Scientist: The target is a DUF3168 domain-containing protein from an unclassified Thauera, possibly just one domain of it: MPDALSQNAIDALGVAVDSLLPDAPPAGLSRTRALDVRHVRPLGLGGYVGHHVAPEGALFGRRLNARLNLSINGGSEADARAHVHNLASHLLSLSRSELHAAGIHRMARADSSDARAILFDIDFEFIRPPATSEGVITDLILDIAPDG

The starting design is a 94-residue minibinder: SLVKKIEYISGNIDEQKGIIYLKSGKKLEAIAKIKGNKVIFYLKNEEGKALRVTITAKFKRPFMDEDKELAREAAVLKMVENMEEIEEHFKKLN

Modelled complex:
């Protein structure tokens, strides 16, 4: 079971990917989206990224590597292949700025043996303010000692 | 805070390795271990001096496994906020 920040990052990746996809395929076709999260790591110790000045405060985050599988169902083989081509061309035409605004640092097409499928390898970063500890943690006791 | 950023190197929920980069340009090697409601940072500076910084998170309710993430986040923040005191302790090591 992934921890809460990791699960939030996984959910955010899904939202980010969906924001880049067309709302609906052409009539007669349907699209299935699958995300296979392969690797999740903290962006620092405990996820701490650093302090930012605008807005002021600490930031925590995760980096994800995932495989996106877009599958086109229905229609003729010719219609499906044409849509696969157009959808892949659309996604490959996304600017670095558009991808970065969605938190995506890399989106690279991978080889697919299925003519009805598009595969992308995605690197994604999710960054958030600290989780609220108000009313839960009542004290933090600091002890500093020589290690040796 | 004296901390510029913290870089993750490796680890899991219970033990993580990283590097703490200070605004001065100095860095600390760090190992963070979580043991119950305690998070222990084993810090080593560039001169090879070592400190153990233990942060105990007191919870309003009994501590549970799902609380580890919140405890670790709070502990990292406490360490970062008190880096000045930690640096003073490094200066006092013989």
């Amino acid at each position: 079971m992934p921890d809460a920040l990791s699960q939030n990052a996984i959910d955010a990746l899904g939202v980010a990917v969906d924001s880049l996809l067309p709302d609906a395929p052409p009539a007669g076709l349907s699209r299935t989206r699958a995300l296979d999260v392969r690797h999740v790591r903290p962006l620092g110790l405990g996820g701490y990224v650093g302090h930012h000045v605008a807005p002021e405060g600490a930031l925590f985050g995760r980096r994800l590597n995932a495989r996106l599988n877009l599958s086109i169902n229905g229609g003729s083989e010719a219609d499906a292949r044409a849509h696969v081509h157009n959808l892949a061309s659309h996604l490959l035409s996304l600017s670095r700025s558009e991808l970065h605004a969605a938190g995506i640092h890399r989106m690279a097409r991978a080889d697919s043996s299925d003519a009805r499928a598009i595969l992308f390898d995605i690197d994604f970063e999710f960054i958030r303010p600290p989780a609220t500890s108000e009313g839960v943690i009542t004290d933090l006791i600091l002890d500093i000692a020589p290690d040796g | 805070s004296l901390v510029k950023k913290i870089e993750y190197i490796s680890g899991n929920i219970d033990e993580q390795k990283g590097i703490i980069y200070l605004k001065s340009g100095k860095k600390l090697e760090a190992i963070a271990k979580i043991k119950g409601n305690k998070v222990i940072f084993y810090l080593k500076n560039e001169e090879g001096k070592a400190l153990r910084v233990t942060i105990t998170a007191k919870f309003k309710r009994p501590f549970m496994d799902e609380d580890k993430e919140l405890a670790r986040e709070a502990a990292v923040l406490k360490m970062v906020e008190n880096m000045e005191e930690i640096e003073e302790h490094f200066k006092k090591l013989n």

Where do they meet?

Colleague: Binder strand 5 pairs with the target's backbone along T138 to D147, beside the hydrophobic target residues L140, L142 and I144. Binder helix 1 covers these and reaches target L5, Y48 and F60, while strand 1 meets the target loop around G44. All structures and binding outcomes here are computed, not measured.

Scientist: The first trial is K58F, in strand 5. The lysine lies against target D139 and I141. What happens?

Colleague: The modelled interface improves, so this becomes the template, the best design so far, on which further substitutions are made. F58 keeps the same neighbours and backbone hydrogen bonds. Its ring may cover hydrophobic target I141 better.

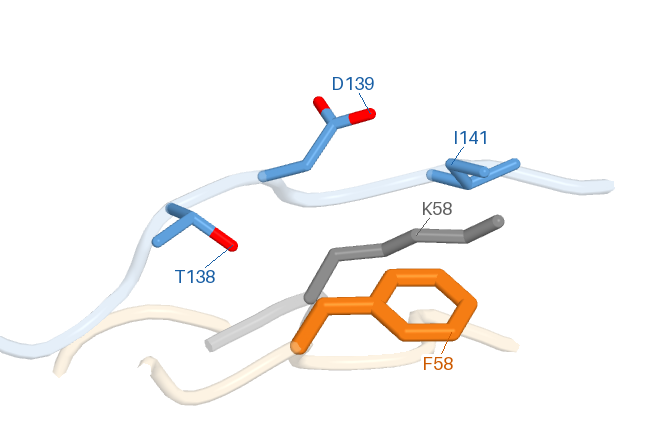
K58F, with the old side chain in gray, the new in orange, and target T138, D139 and I141 in blue. Only one of the repeated predictions is pictured each time, with dashes for its possible hydrogen bonds; the text goes by what most predictions agree on, which may be fewer bonds.

Scientist: What about Y8L with R52S? Y8, in strand 1, touches target R41, P42 and G44, and R52, in strand 5, forms a salt bridge with target D147.

Colleague: The pair is predicted to impair binding and is dropped. L8 no longer reaches target R41, and S52 loses the salt bridge. Either loss could be responsible.

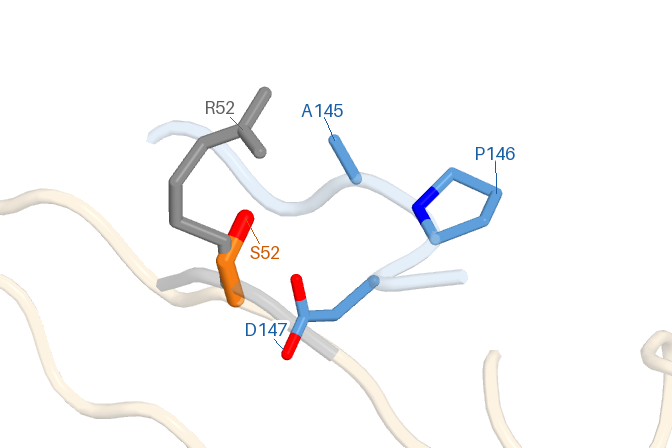
R52S beside target A145, P146 and D147.

Scientist: Suppose R52K alters that bridging arginine, while F59E replaces a strand 5 ring resting on target V136 and I137?

Colleague: That is a poorer predicted binder, so the template stays. K52 is positive but misses the salt bridge, E59 makes no lasting contact, and binder F58 loses its hydrogen bonds to target T138. A carboxylate probably suits this hydrophobic patch badly, though the two effects are not separated.

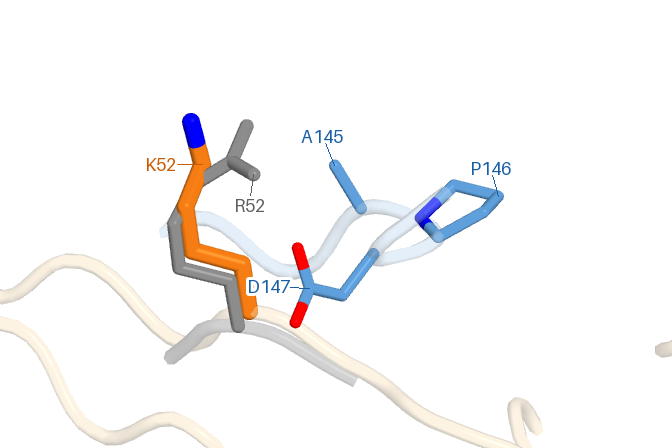
R52K near target A145, P146 and D147.

Scientist: I86, in helix 1, sits against target I144. How does I86Y fare?

Colleague: The modelled interface deteriorates, and isoleucine stays. Tyrosine still touches target I144, so the local contacts give no clear explanation.

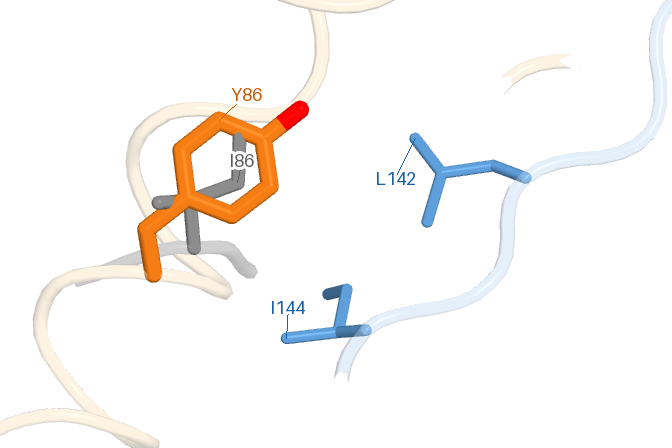
I86Y with target L142 and I144.

Scientist: Now take G18F, F59V, E69N and V76I. G18, in strand 2, grazes target L45, and F59 covers target V136 and I137. In the helix, E69 touches target D3 and L5 and pairs with target R62, while V76 meets target L45 and Y48.

Colleague: Together they are expected to reduce affinity greatly, and none is kept. F18 finds no stable partner, V59 retains both neighbours, N69 contacts only target D3, and I76 merely brushes target L45 and G46. Thinner hydrophobic packing is a plausible cause, but no single substitution can be blamed.

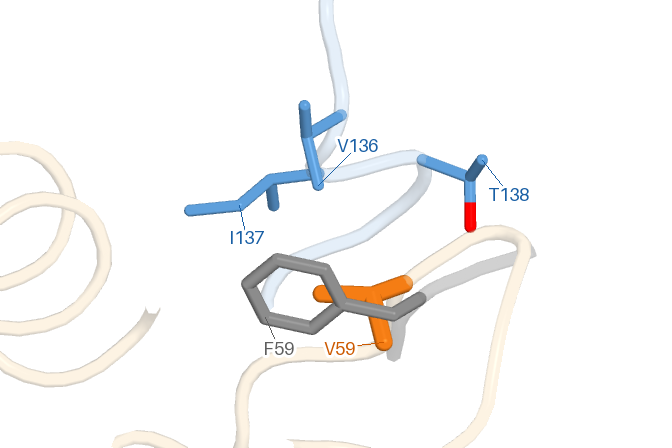
F59V beside target V136, I137 and T138.

Scientist: And V76I with E73D? E73, a helical turn from that valine, touches target L5 and F60, forms a salt bridge with target R128 and hydrogen-bonds to the backbone of target A131.

Colleague: This is a far poorer predicted binder, also discarded. D73 keeps only target F60, and I76 lies against target G46 and Y48. The shorter acid probably cannot reach its polar partners, although V76I appears in both large setbacks and may contribute.

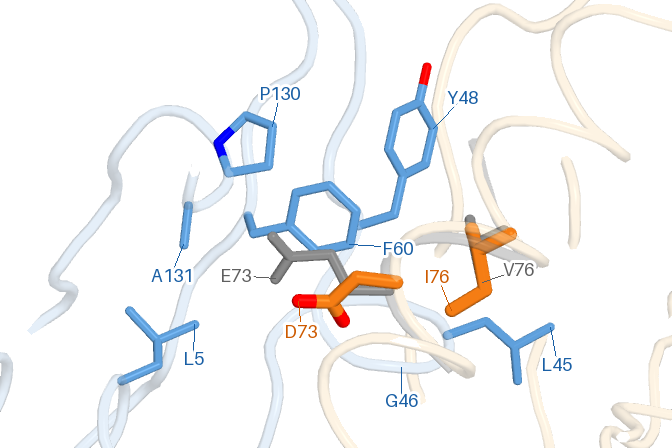
E73D and V76I among target L5, L45, G46, Y48, F60 and A131.

Scientist: A50, in strand 5, pairs with target D147 through the backbone. What does A50V do?

Colleague: It is predicted to destabilize the complex, so the template holds. V50 now presses against target D147, while binder R52 stops packing there. The branched side chain may crowd the arginine.

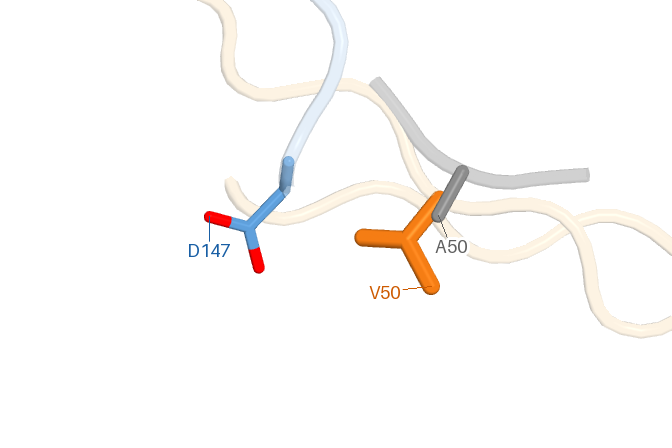
A50V next to target D147.

Scientist: How about A57T with E73R? A57, in strand 5, skims target D139 and L140, and E73 has that salt bridge to target R128.

Colleague: Affinity is expected to fall, and neither is adopted. T57 settles against target L140. R73 retains target F60 and A131 but loses target L5 and the salt bridge, so the charge reversal is a reasonable suspect.

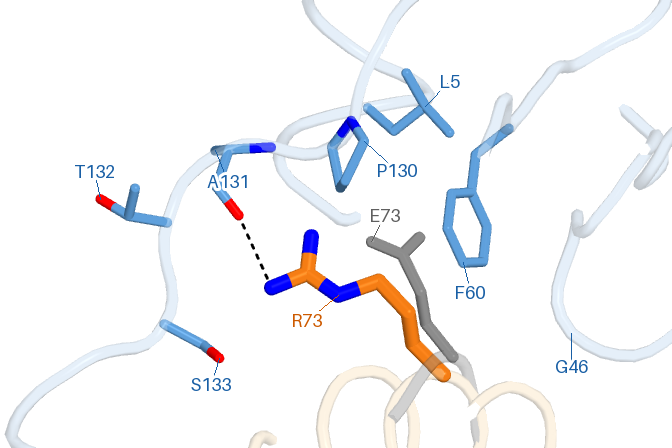
E73R with target L5, F60, P130 and A131.

Scientist: Consider A50S, I55V, R72W and E81D. In strand 5, A50 pairs with target D147 and I55 touches target L140 and L142. In the helix, R72 rests on target G46 and E81 has no regular partner.

Colleague: The combination is predicted to improve binding, and all four enter the template. S50 adds packing against target D147, V55 keeps only target L142, W72 stays on target G46, and D81 just reaches target H51. These modest shifts do not reveal which substitution helps.

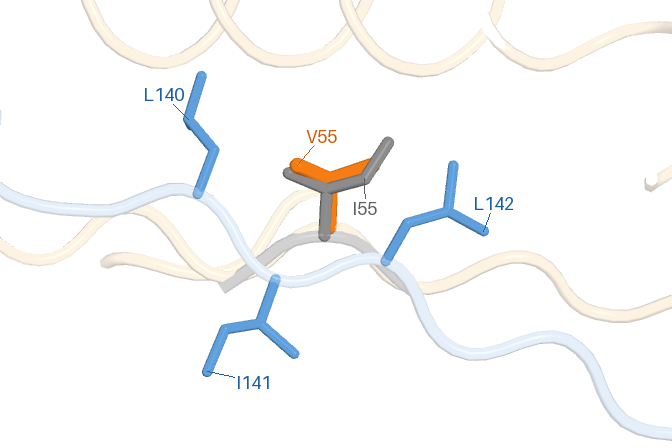
I55V alongside target L140, I141 and L142.

Scientist: What of K17V, V55W, E69N and H89W? K17, in strand 2, grazes target L45, V55 meets target L142, E69 contacts target D3, L5 and R62, and H89, in the helix, touches target I144.

Colleague: Predicted binding is about the same, so the template is unchanged. V17 and W89 keep the old contacts, W55 adds target L140, and N69 leaves target L5 and hydrogen-bonds to target R62. Binder V53 and L70 lose some packing, so gains and losses may cancel.

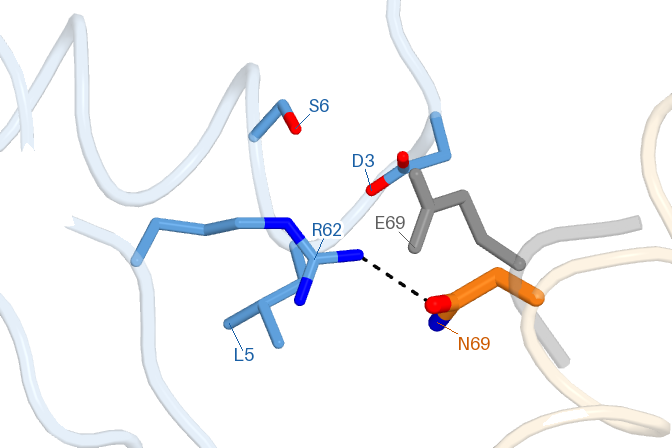
E69N near target D3, L5, S6 and R62.

Scientist: And T56Y with F58N, both in strand 5? T56 pairs with the backbone of target I141, the residue F58 leans on.

Colleague: The modelled interface holds roughly level, and neither is carried forward. The backbone bonds persist, and Y56 picks up target I141 as N58 lets go. One ring may be standing in for the other.

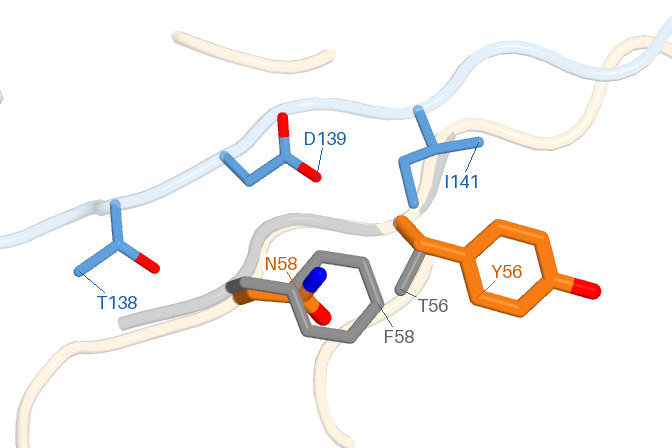
T56Y and F58N with target T138, D139 and I141.

Scientist: What happens with I13M and E69L? I13, in a loop, has no consistent target contact. E69 touches target L5 and pairs with target R62, but also sits near the negative target D3.

Colleague: They are predicted to stabilize the complex, and both join the template. L69 keeps target L5, and M13 lightly touches target D3 and R62. Leucine may relieve repulsion while preserving hydrophobic contact. Asparagine also removes the charge but loses target L5, and neither design carrying it improves.

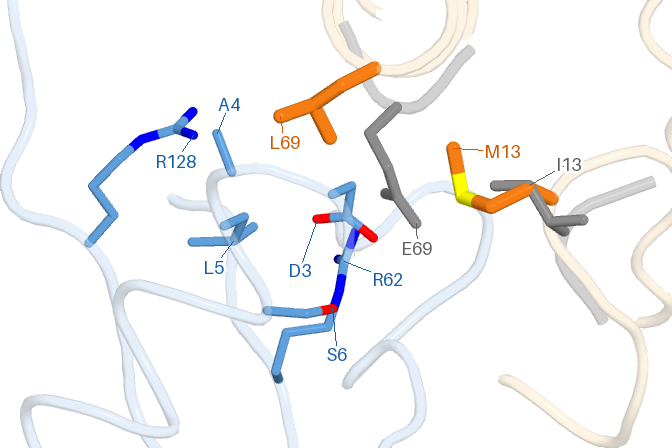
E69L and I13M among target D3, L5, R62 and R128.

Scientist: Then Y8F, R52K, F58K and L69D? The old residues contact, respectively, the target loop around G44, target D147, target D139 and I141, and target L5.

Colleague: The result is a poorer predicted binder and is set aside. F8 and K58 keep the same neighbours, but K52 lacks the salt bridge, and D69 leaves target L5 and puts a negative charge by target D3. Those changes and the loss of the F58 ring could all contribute.

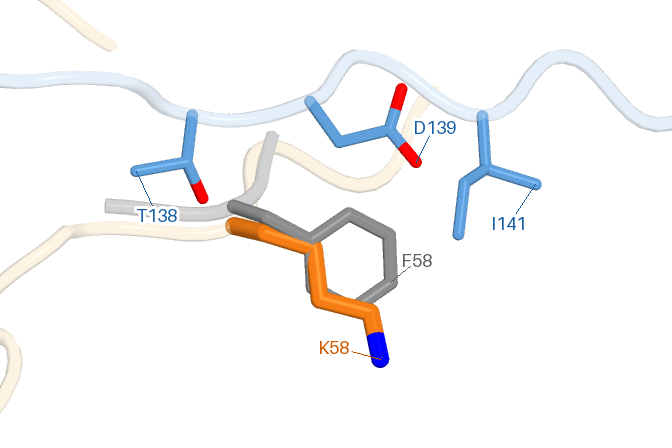
F58K beside target T138, D139 and I141.

Scientist: Y8 lies against target R41, P42 and G44. What about Y8E alone?

Colleague: The modelled interface deteriorates sharply, so tyrosine stays. E8 gains a salt bridge to target R41 and a hydrogen bond to the backbone of target G44, yet stops packing against target R41 and P42. The ring's broad surface apparently matters more than these polar bonds, which must compete with water.

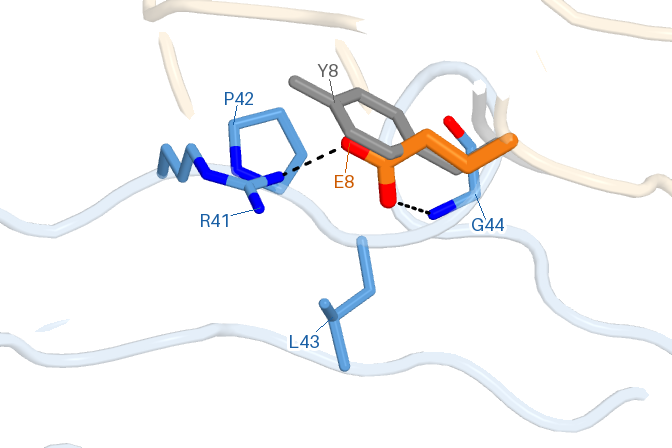
Y8E with target R41, P42, L43 and G44, the old binder overlaid on the new pose.

Scientist: E85, in the helix, touches target I144. Does E85M change anything?

Colleague: Expected affinity is essentially unchanged, and the template keeps glutamate. Methionine touches the same residue, suggesting that either side chain's carbon atoms can supply the contact.

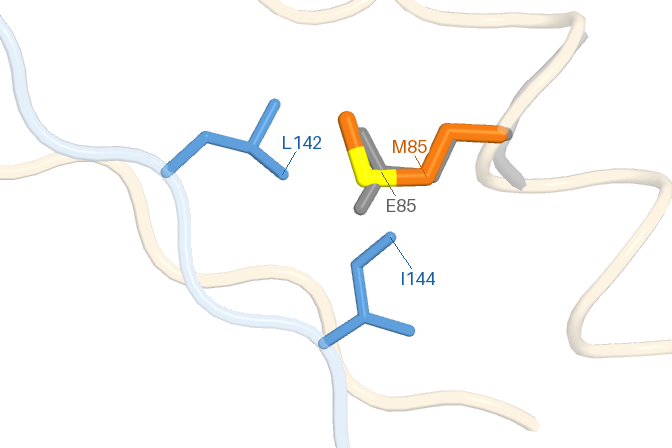
E85M near target L142 and I144.

Scientist: And the reversions S50A and L69E? S50 rests against target D147, and L69 against target L5.

Colleague: They are predicted to impair binding and are not kept. A50 retains only its backbone bond. E69 touches target L5 and regains the salt bridge to target R62, but is again close to target D3. That fits the repulsion idea, though losing serine may also matter.

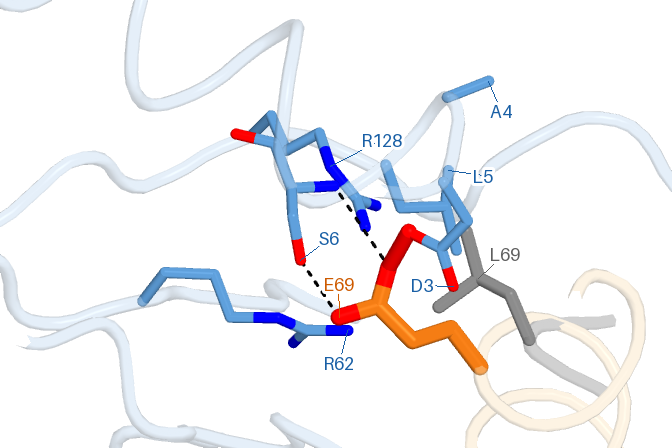
L69E among target D3, L5, R62 and R128.

Scientist: Which design is best overall?

Colleague: The template carrying I13M, A50S, I55V, K58F, E69L, R72W and E81D, a far better predicted binder than the start: SLVKKIEYISGNMDEQKGIIYLKSGKKLEAIAKIKGNKVIFYLKNEEGKSLRVTVTAFFKRPFMDEDKLLAWEAAVLKMVDNMEEIEEHFKKLN

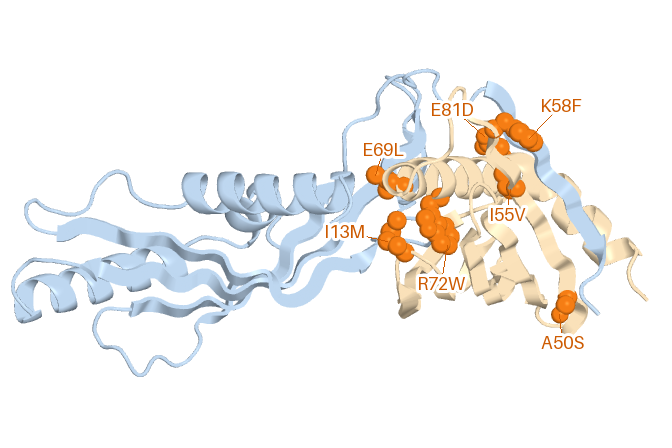
The final complex, with the target in pale blue, the binder in pale orange and the substituted side chains as orange spheres.

Scientist: So what does this target want from a binder?

Colleague: The predictions favor a strand paired with the target's backbone, backed by a helix covering target L140, L142 and I144. On that strand they favor an aromatic ring over target I141, best supported at binder position 58. From combined substitutions, and so less certainly, they favor phenylalanine at 59, arginine at 52 for target D147, glutamate at 73 for target R128, valine at 76, and leucine at 69 for target L5. Binder position 8 appears to need its ring, while 85 accepts glutamate or methionine.

Single substitutions argue against valine at 50, tyrosine at 86 and especially glutamate at 8. The combined trials also caution against acids at 59 or 69, and against shortening the acid at 73 or reversing its charge.